Minibinder design against a transposase IS200-like domain-containing protein

A phenylalanine marked the binding site on the target, a transposase IS200-like domain-containing protein. It sat on a strand that paired with the first strand of a 66-residue minibinder. All structures and binding outcomes here came from computational prediction, not measurement.

Target sequence: MANTYIQLYVHIVFSVKARHALIPKRHKTELHQYITGIITKRKQKVIQINSMPDHIHILIGMTPGIALSDLVQSIKIGSTRFINRQGWIAGKFQWQEGFGAFSYSRSQLNTVAAYIENQEEHHSRQTFHEEYLEFLKRFNIPYDAKYVFDLEAPLESPRR

Starting binder: QKVDAVLVLHAKKDGKKVAVITYIEDGKVKKKIVPANNKDVNKVLRSLMKKMAEQVGDAEMIAFFN

A model of the two together, with the target as the first chain:
Amino acid sequence: MANTYIQLYVHIVFSVKARHALIPKRHKTELHQYITGIITKRKQKVIQINSMPDHIHILIGMTPGIALSDLVQSIKIGSTRFINRQGWIAGKFQWQEGFGAFSYSRSQLNTVAAYIENQEEHHSRQTFHEEYLEFLKRFNIPYDAKYVFDLEAPLESPRR
Amino acid sequence: QKVDAVLVLHAKKDGKKVAVITYIEDGKVKKKIVPANNKDVNKVLRSLMKKMAEQVGDAEMIAFFN
């Protein structure tokens, strides 16, 4: 009998490095399935995953077995190799170094999952840069213009 | 002590790659700078994630982060 009682929920966000080598929208479901496989192989629970051409959101219920930065590294390495192997883009795909991780209570889980699910609608009104600054403000994390500039707006997503 | 959010950003300091780990503890912003490698980053994150697990009472994750 398995006893899986997850109480630690982490929302992970990271962005694509190069503006000319974004995630193609037509292939994002395949990418999400591949990343879900990486996470599940490490016995972590994927609650929600979604991406825009320039960034990805992953909501995870954490269980024992892997440290967060090792999990993020596994996701980045595995998905980078997968994207490049598929020939989806005319360049070398890379993720930007670094990531954000935000903890949430169980009561917030449905709201955060819905937010992640509706990324296309959300970004019809807001760039990733604006979204990331809003997360920093919500968590009262002071931003430093030197570090935030690595999150500049993507070329493919419409700005509204 | 309560830890709510962790942000790991990579930067250069004195020509070397570092990880700037910014987090919220008890409503205050705190920052640690370590070399940008998984071992050093994991050492800091392990402590912070343990505190997050303690806040929610997740005994299995608390034990994992010990």

Each variant was made from and compared with the incumbent, the best design up to that point.

The change p.Leu9Gln gave a better predicted binder and was kept. On the binder's first strand, leucine had rested against target Tyr147, whereas glutamine met target Asp150 and Leu151. An amide may have suited this partly polar neighbourhood better.

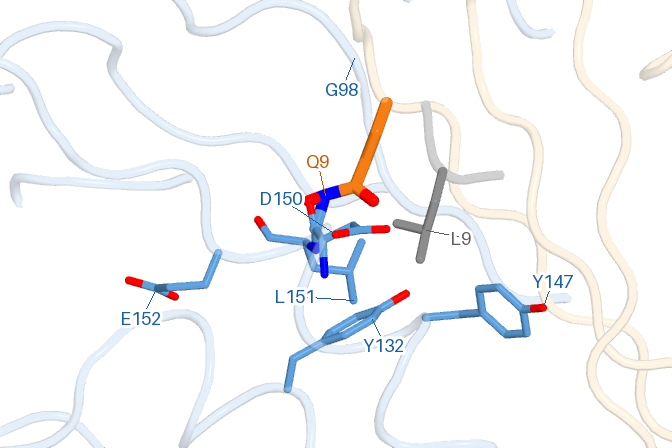
Binder p.Leu9Gln near target Tyr147, Asp150 and Leu151, with the old side chain gray, the new one orange and target residues blue. Dashes in these pictures mark polar contacts in a single prediction; some don't hold up in repeat predictions, and the text doesn't count them.

Benchmarked against the incumbent, p.Ile24Val + p.Phe65Tyr ranked higher for predicted binding, and both changes were carried forward. On the second strand, binder Val24 kept target Ile141 and exchanged Pro142 for Asn140. In the second helix, binder Phe65 had only grazed target Leu8, while tyrosine lay against target Ala67 and hydrogen-bonded to the Leu68 backbone. The added hydroxyl plausibly helped, though neither change was tried alone.

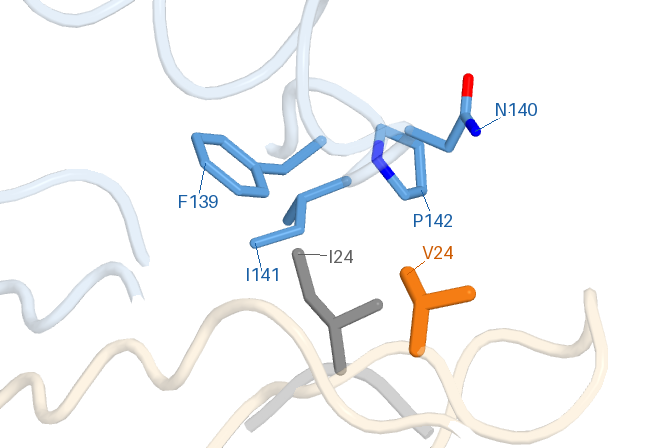
Binder p.Ile24Val beside target Asn140, Ile141 and Pro142.

The pair p.Asp58Asn + p.Phe64Tyr was a heavy loser for predicted binding. Binder loop residue Asp58 had hydrogen-bonded to the backbone of target Gln7 and Leu8, but asparagine hardly reached Gln7. Binder Tyr64 gained hydrogen bonds to the backbone of target Ile66 and Ala67. Losing the carboxylate, a good partner for backbone NH groups, may have outweighed that gain.

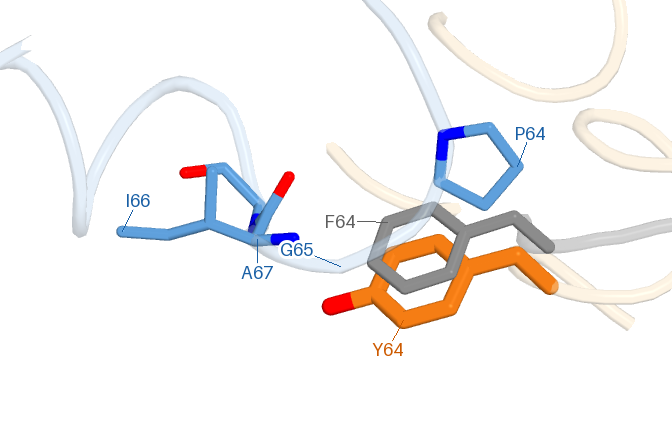
Binder p.Phe64Tyr with target Pro64, Gly65, Ile66 and Ala67.

Judged against the incumbent, p.Gln9Met + p.Val56Gly had a far looser predicted hold. In the incumbent, binder Gln9 hydrogen-bonded to the target Tyr147 backbone, and binder Val56 touched target Gln7, Leu8 and Ser105. The variant could not be placed reliably. Methionine offered no equivalent donor, and glycine may have unsettled the binder's first helix.

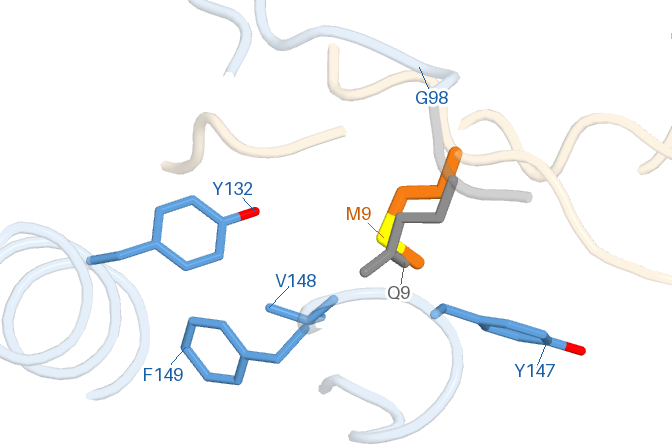
Binder p.Gln9Met near target Tyr147, Val148 and Phe149.

The p.Leu7Ala + p.Tyr65Asp variant seemed, as modelled, to bind much less strongly than the incumbent. Binder Leu7 had nestled against Tyr132 and Leu136 of a target helix, which alanine scarcely reached. Binder Asp65 found no stable partner in place of target Ala67 and Leu68, and the binder shifted. Stripping packing from separate patches probably accounted for the decline.

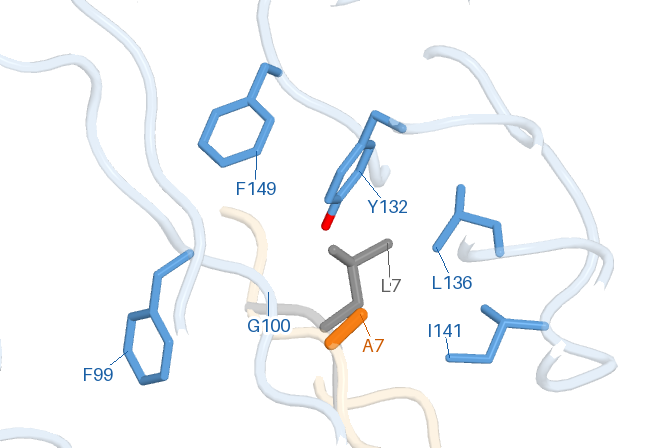
Binder p.Leu7Ala facing target Tyr132, Leu136 and Ile141.

With p.Ala53Leu, predicted binding went down sharply. Alanine in the binder's first helix had just brushed target Leu8, while leucine pressed against target Ile6, Leu8 and Pro64. The binder moved, and its Val56 lost target Gln7 and Leu8, suggesting that the extra bulk displaced an existing fit.

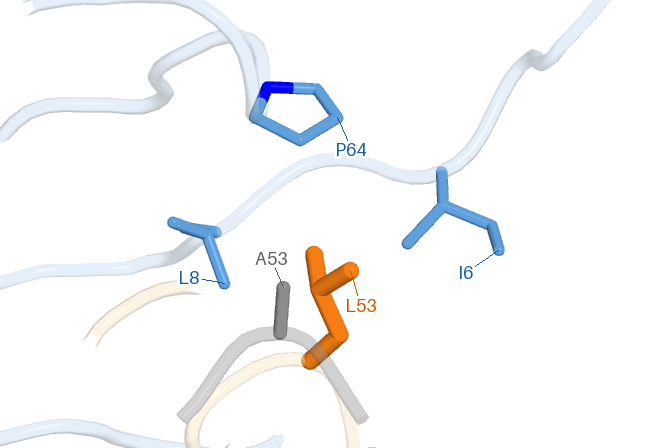
Binder p.Ala53Leu among target Ile6, Leu8 and Pro64.

The pair p.Ala5Gly + p.Val6Tyr gave a far better predicted binder, which became the incumbent. Binder Tyr6 retained the backbone hydrogen bond to target Ala101 and added packing against Phe99 and Ala101. Binder Gly5 largely gave up alanine's contact with target Phe102 and Phe139. An aromatic ring covering the paired strand was a likely source of the gain, although glycine may have contributed.

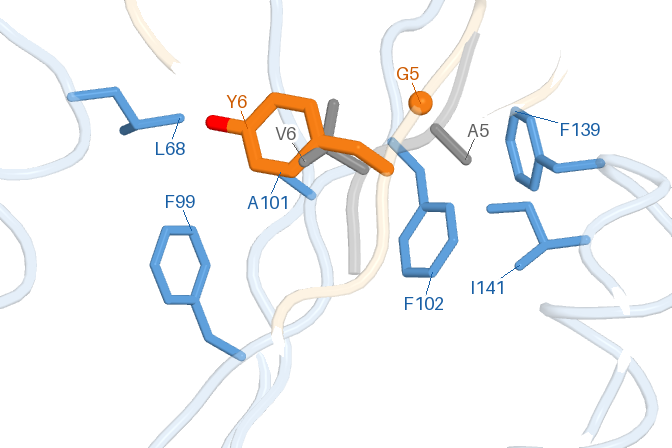
Binder p.Ala5Gly + p.Val6Tyr with target Phe99, Ala101, Phe102 and Phe139.

Set against this incumbent, p.Tyr6Arg + p.Glu60Lys ranked far lower for predicted binding. Binder Arg6 kept target Ala101 but lost Phe99, and binder Asp4 lost its hydrogen bonds to target Ser103. Binder Lys60 touched target Pro64 as glutamate had. A charged side chain was probably a poor substitute for the ring beside target Phe99.

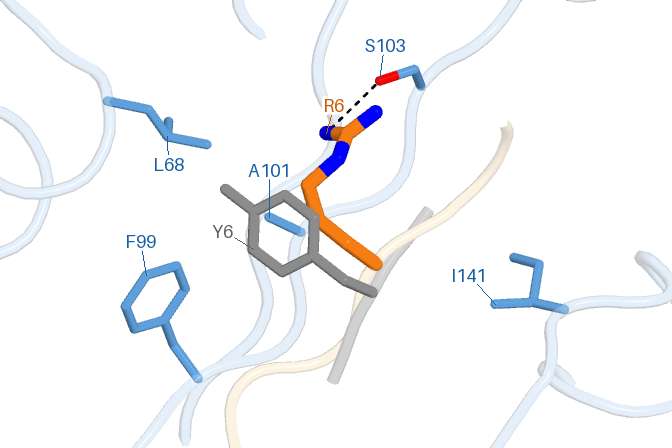
Binder p.Tyr6Arg near target Phe99, Ala101 and Ser103.

The combination p.Gln9Arg + p.Tyr65Ile lost by a wide margin in predicted binding. No dependable bound arrangement emerged. The changes removed binder side chains that had hydrogen-bonded to the target backbone at Tyr147 and Leu68, and either loss could have mattered.

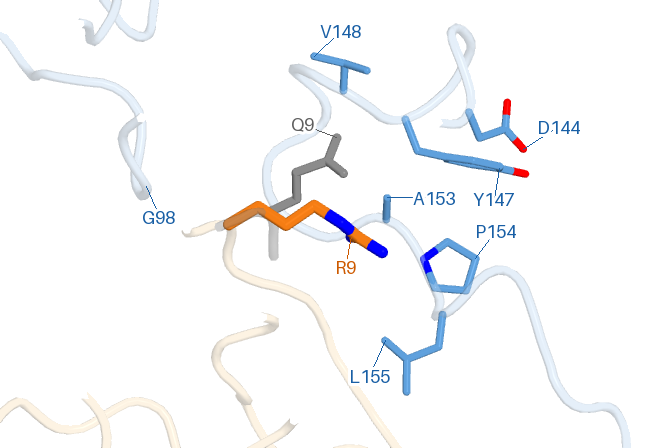
Binder p.Gln9Arg near target Asp144, Tyr147 and Val148.

Relative to the incumbent, the computed grip of p.Asp4Glu + p.Asp58His was much looser. Binder Asp4 had bonded through its backbone to target Ser103 and touched Phe139, while binder Asp58 had held the target backbone at Gln7 and Leu8. The new contacts were uncertain, but histidine seemed unlikely to replace that carboxylate well.

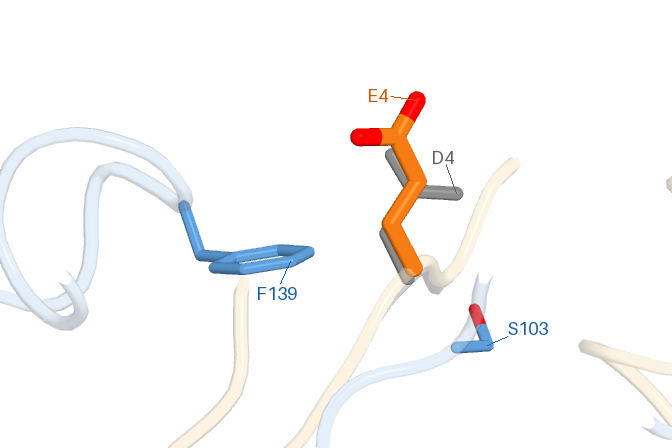
Binder p.Asp4Glu with target Ser103 and Phe139.

The p.Tyr65Leu variant appeared, in prediction, to bind less strongly than the incumbent. Binder Leu65 only skimmed target Ala67 and could not make tyrosine's hydrogen bond to the Leu68 backbone. This lone change supported a role for tyrosine, without separating ring from hydroxyl.

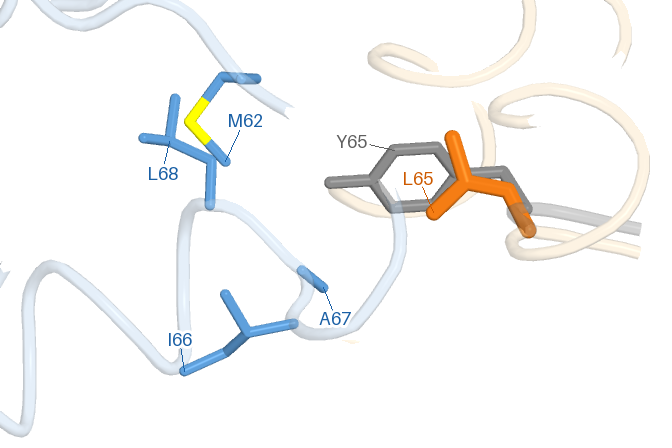
Binder p.Tyr65Leu beside target Ala67 and Leu68.

With p.Met52Leu + p.Glu60Ser, expected binding fell steeply. Binder Met52 had leaned on target Ser103, and binder Glu60 on target Pro64. Both replacements were shorter, but without a trustworthy complex the contacts did not explain so large a fall.

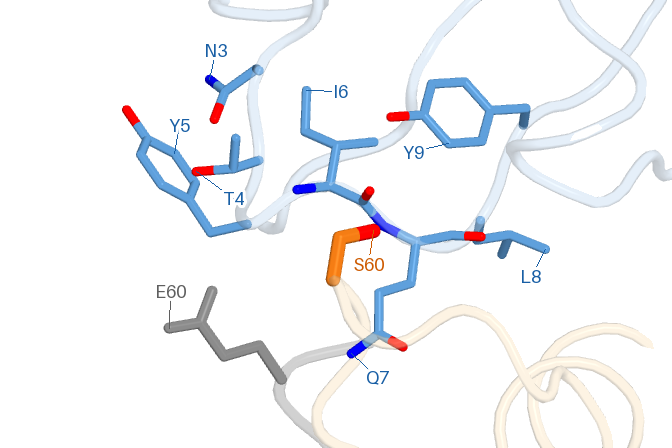
Binder p.Glu60Ser, overlaid on the incumbent's pose, near target Thr4, Tyr5, Ile6 and Gln7.

The pair p.Asp58Ala + p.Met61Val gave a far worse predicted binder. Its position on the target was unresolved. Binder Met61 had stretched across target Leu8, Met62, Thr63 and Pro64, a span that short, branched valine probably could not cover. Alanine also removed the carboxylate that had engaged target Gln7 and Leu8.

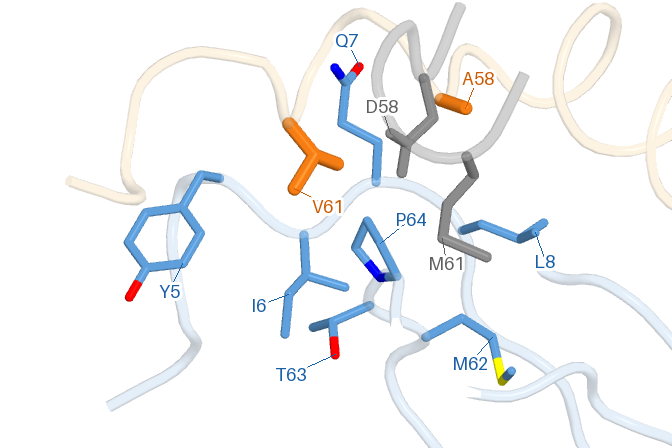
Binder p.Asp58Ala + p.Met61Val, overlaid on the incumbent's pose, with target Gln7, Leu8, Met62 and Pro64.

Compared with the incumbent, p.Ala53Ile + p.Phe64Tyr ranked far lower for computed binding. Binder Ala53 had lightly touched target Leu8, and binder Phe64 had covered the target loop from Pro64 to Ala67. No reliable complex showed the replacements, but isoleucine may have crowded the interface as leucine apparently had.

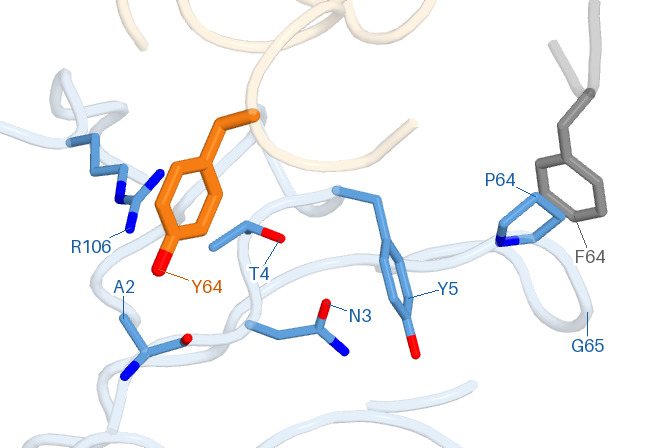
Binder p.Phe64Tyr, overlaid on the incumbent's pose, near target Tyr5, Pro64 and Gly65.

The combination p.Leu45Lys + p.Phe64Met came out far behind for modelled binding. Its placement was also uncertain. Binder Leu45 had rested on target Phe99, so lysine would have brought charge to a nonpolar contact, while methionine lacked the flat ring that had covered the target's Pro64 loop.

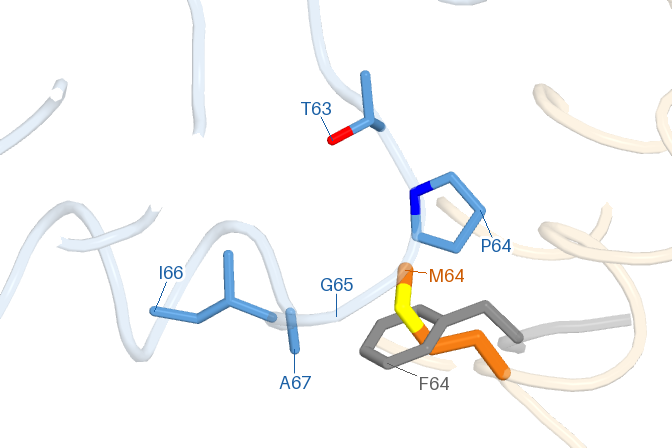
Binder p.Phe64Met beside target Pro64, Gly65, Ile66 and Ala67.

Judged against the incumbent, the predicted hold of p.Gln9Asn + p.Glu60Asp was neither firmer nor looser, and the incumbent stayed. The shorter binder Asn9 lost the hydrogen bond to target Tyr147, while binder Asp60 kept target Pro64 and gained a hydrogen bond to Thr4. Either the effects cancelled or neither bond mattered much.

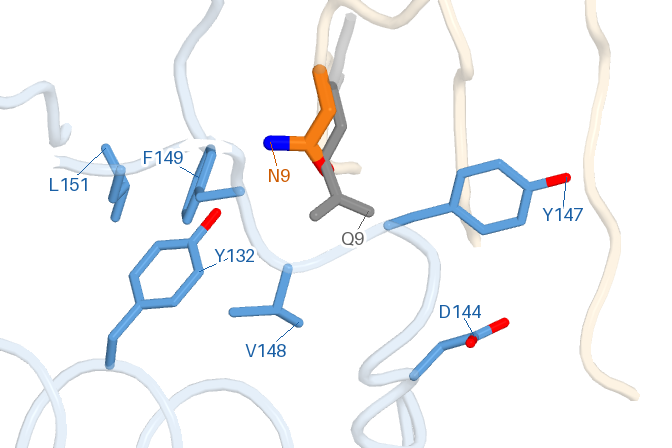
Binder p.Gln9Asn near target Tyr147, Val148 and Phe149.

The p.Tyr6Val + p.His10Ile variant was predicted to bind less strongly than the incumbent. Binder Val6 stayed paired with target Ala101 but lost Phe99, and binder Ile10 touched target Glu97 as histidine had. This again pointed to the tyrosine ring, although a nonpolar residue beside glutamate may also have carried a cost.

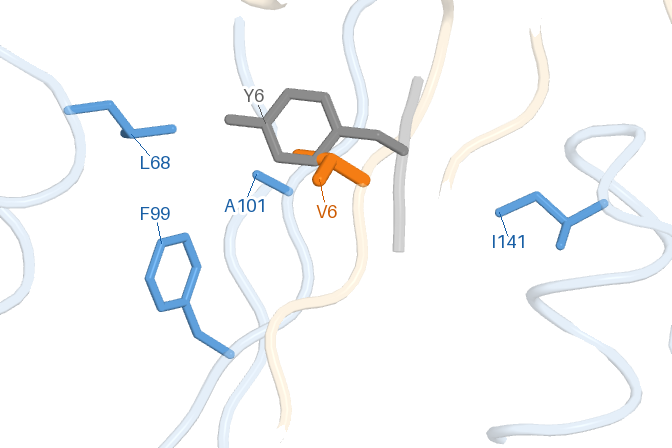
Binder p.Tyr6Val with target Phe99 and Ala101.

The best design overall carried p.Ala5Gly + p.Val6Tyr + p.Leu9Gln + p.Ile24Val + p.Phe65Tyr. It ranked far above the start for predicted binding, and its interface was modelled with confidence.

Final binder: QKVDGYLVQHAKKDGKKVAVITYVEDGKVKKKIVPANNKDVNKVLRSLMKKMAEQVGDAEMIAFYN

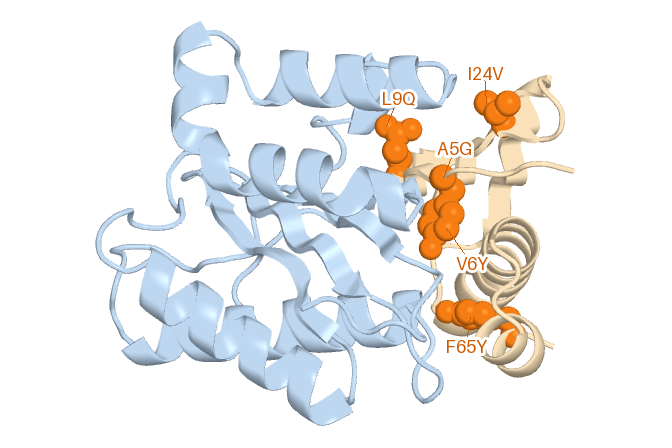
The whole final complex, with the target pale blue, the binder pale orange and side chains that differ from the start as orange spheres.

The predictions favored a binder whose backbone at positions 4, 6 and 8 paired with target Ser103, Ala101 and Phe99. Along that strand, they preferred tyrosine at 6 over target Phe99, leucine at 7 against target Tyr132 and Leu136, and a neutral amide at 9 near target Tyr147. Elsewhere on the binder, they favored small Ala53, the Asp58 carboxylate at the backbone of target Gln7 and Leu8, nonpolar Met61 and Phe64 on the target's Pro64 loop, and Tyr65 reaching the target Leu68 backbone.

The clearest things to avoid were bulk at binder position 53 and loss of the tyrosine at 65, each tested alone. On the less direct evidence of paired changes, the predictions also disfavored positive charge at binder positions 6, 9 or 45, trimmed side chains at 7, 56 or 61, replacement of Asp58, and an added hydroxyl at 64.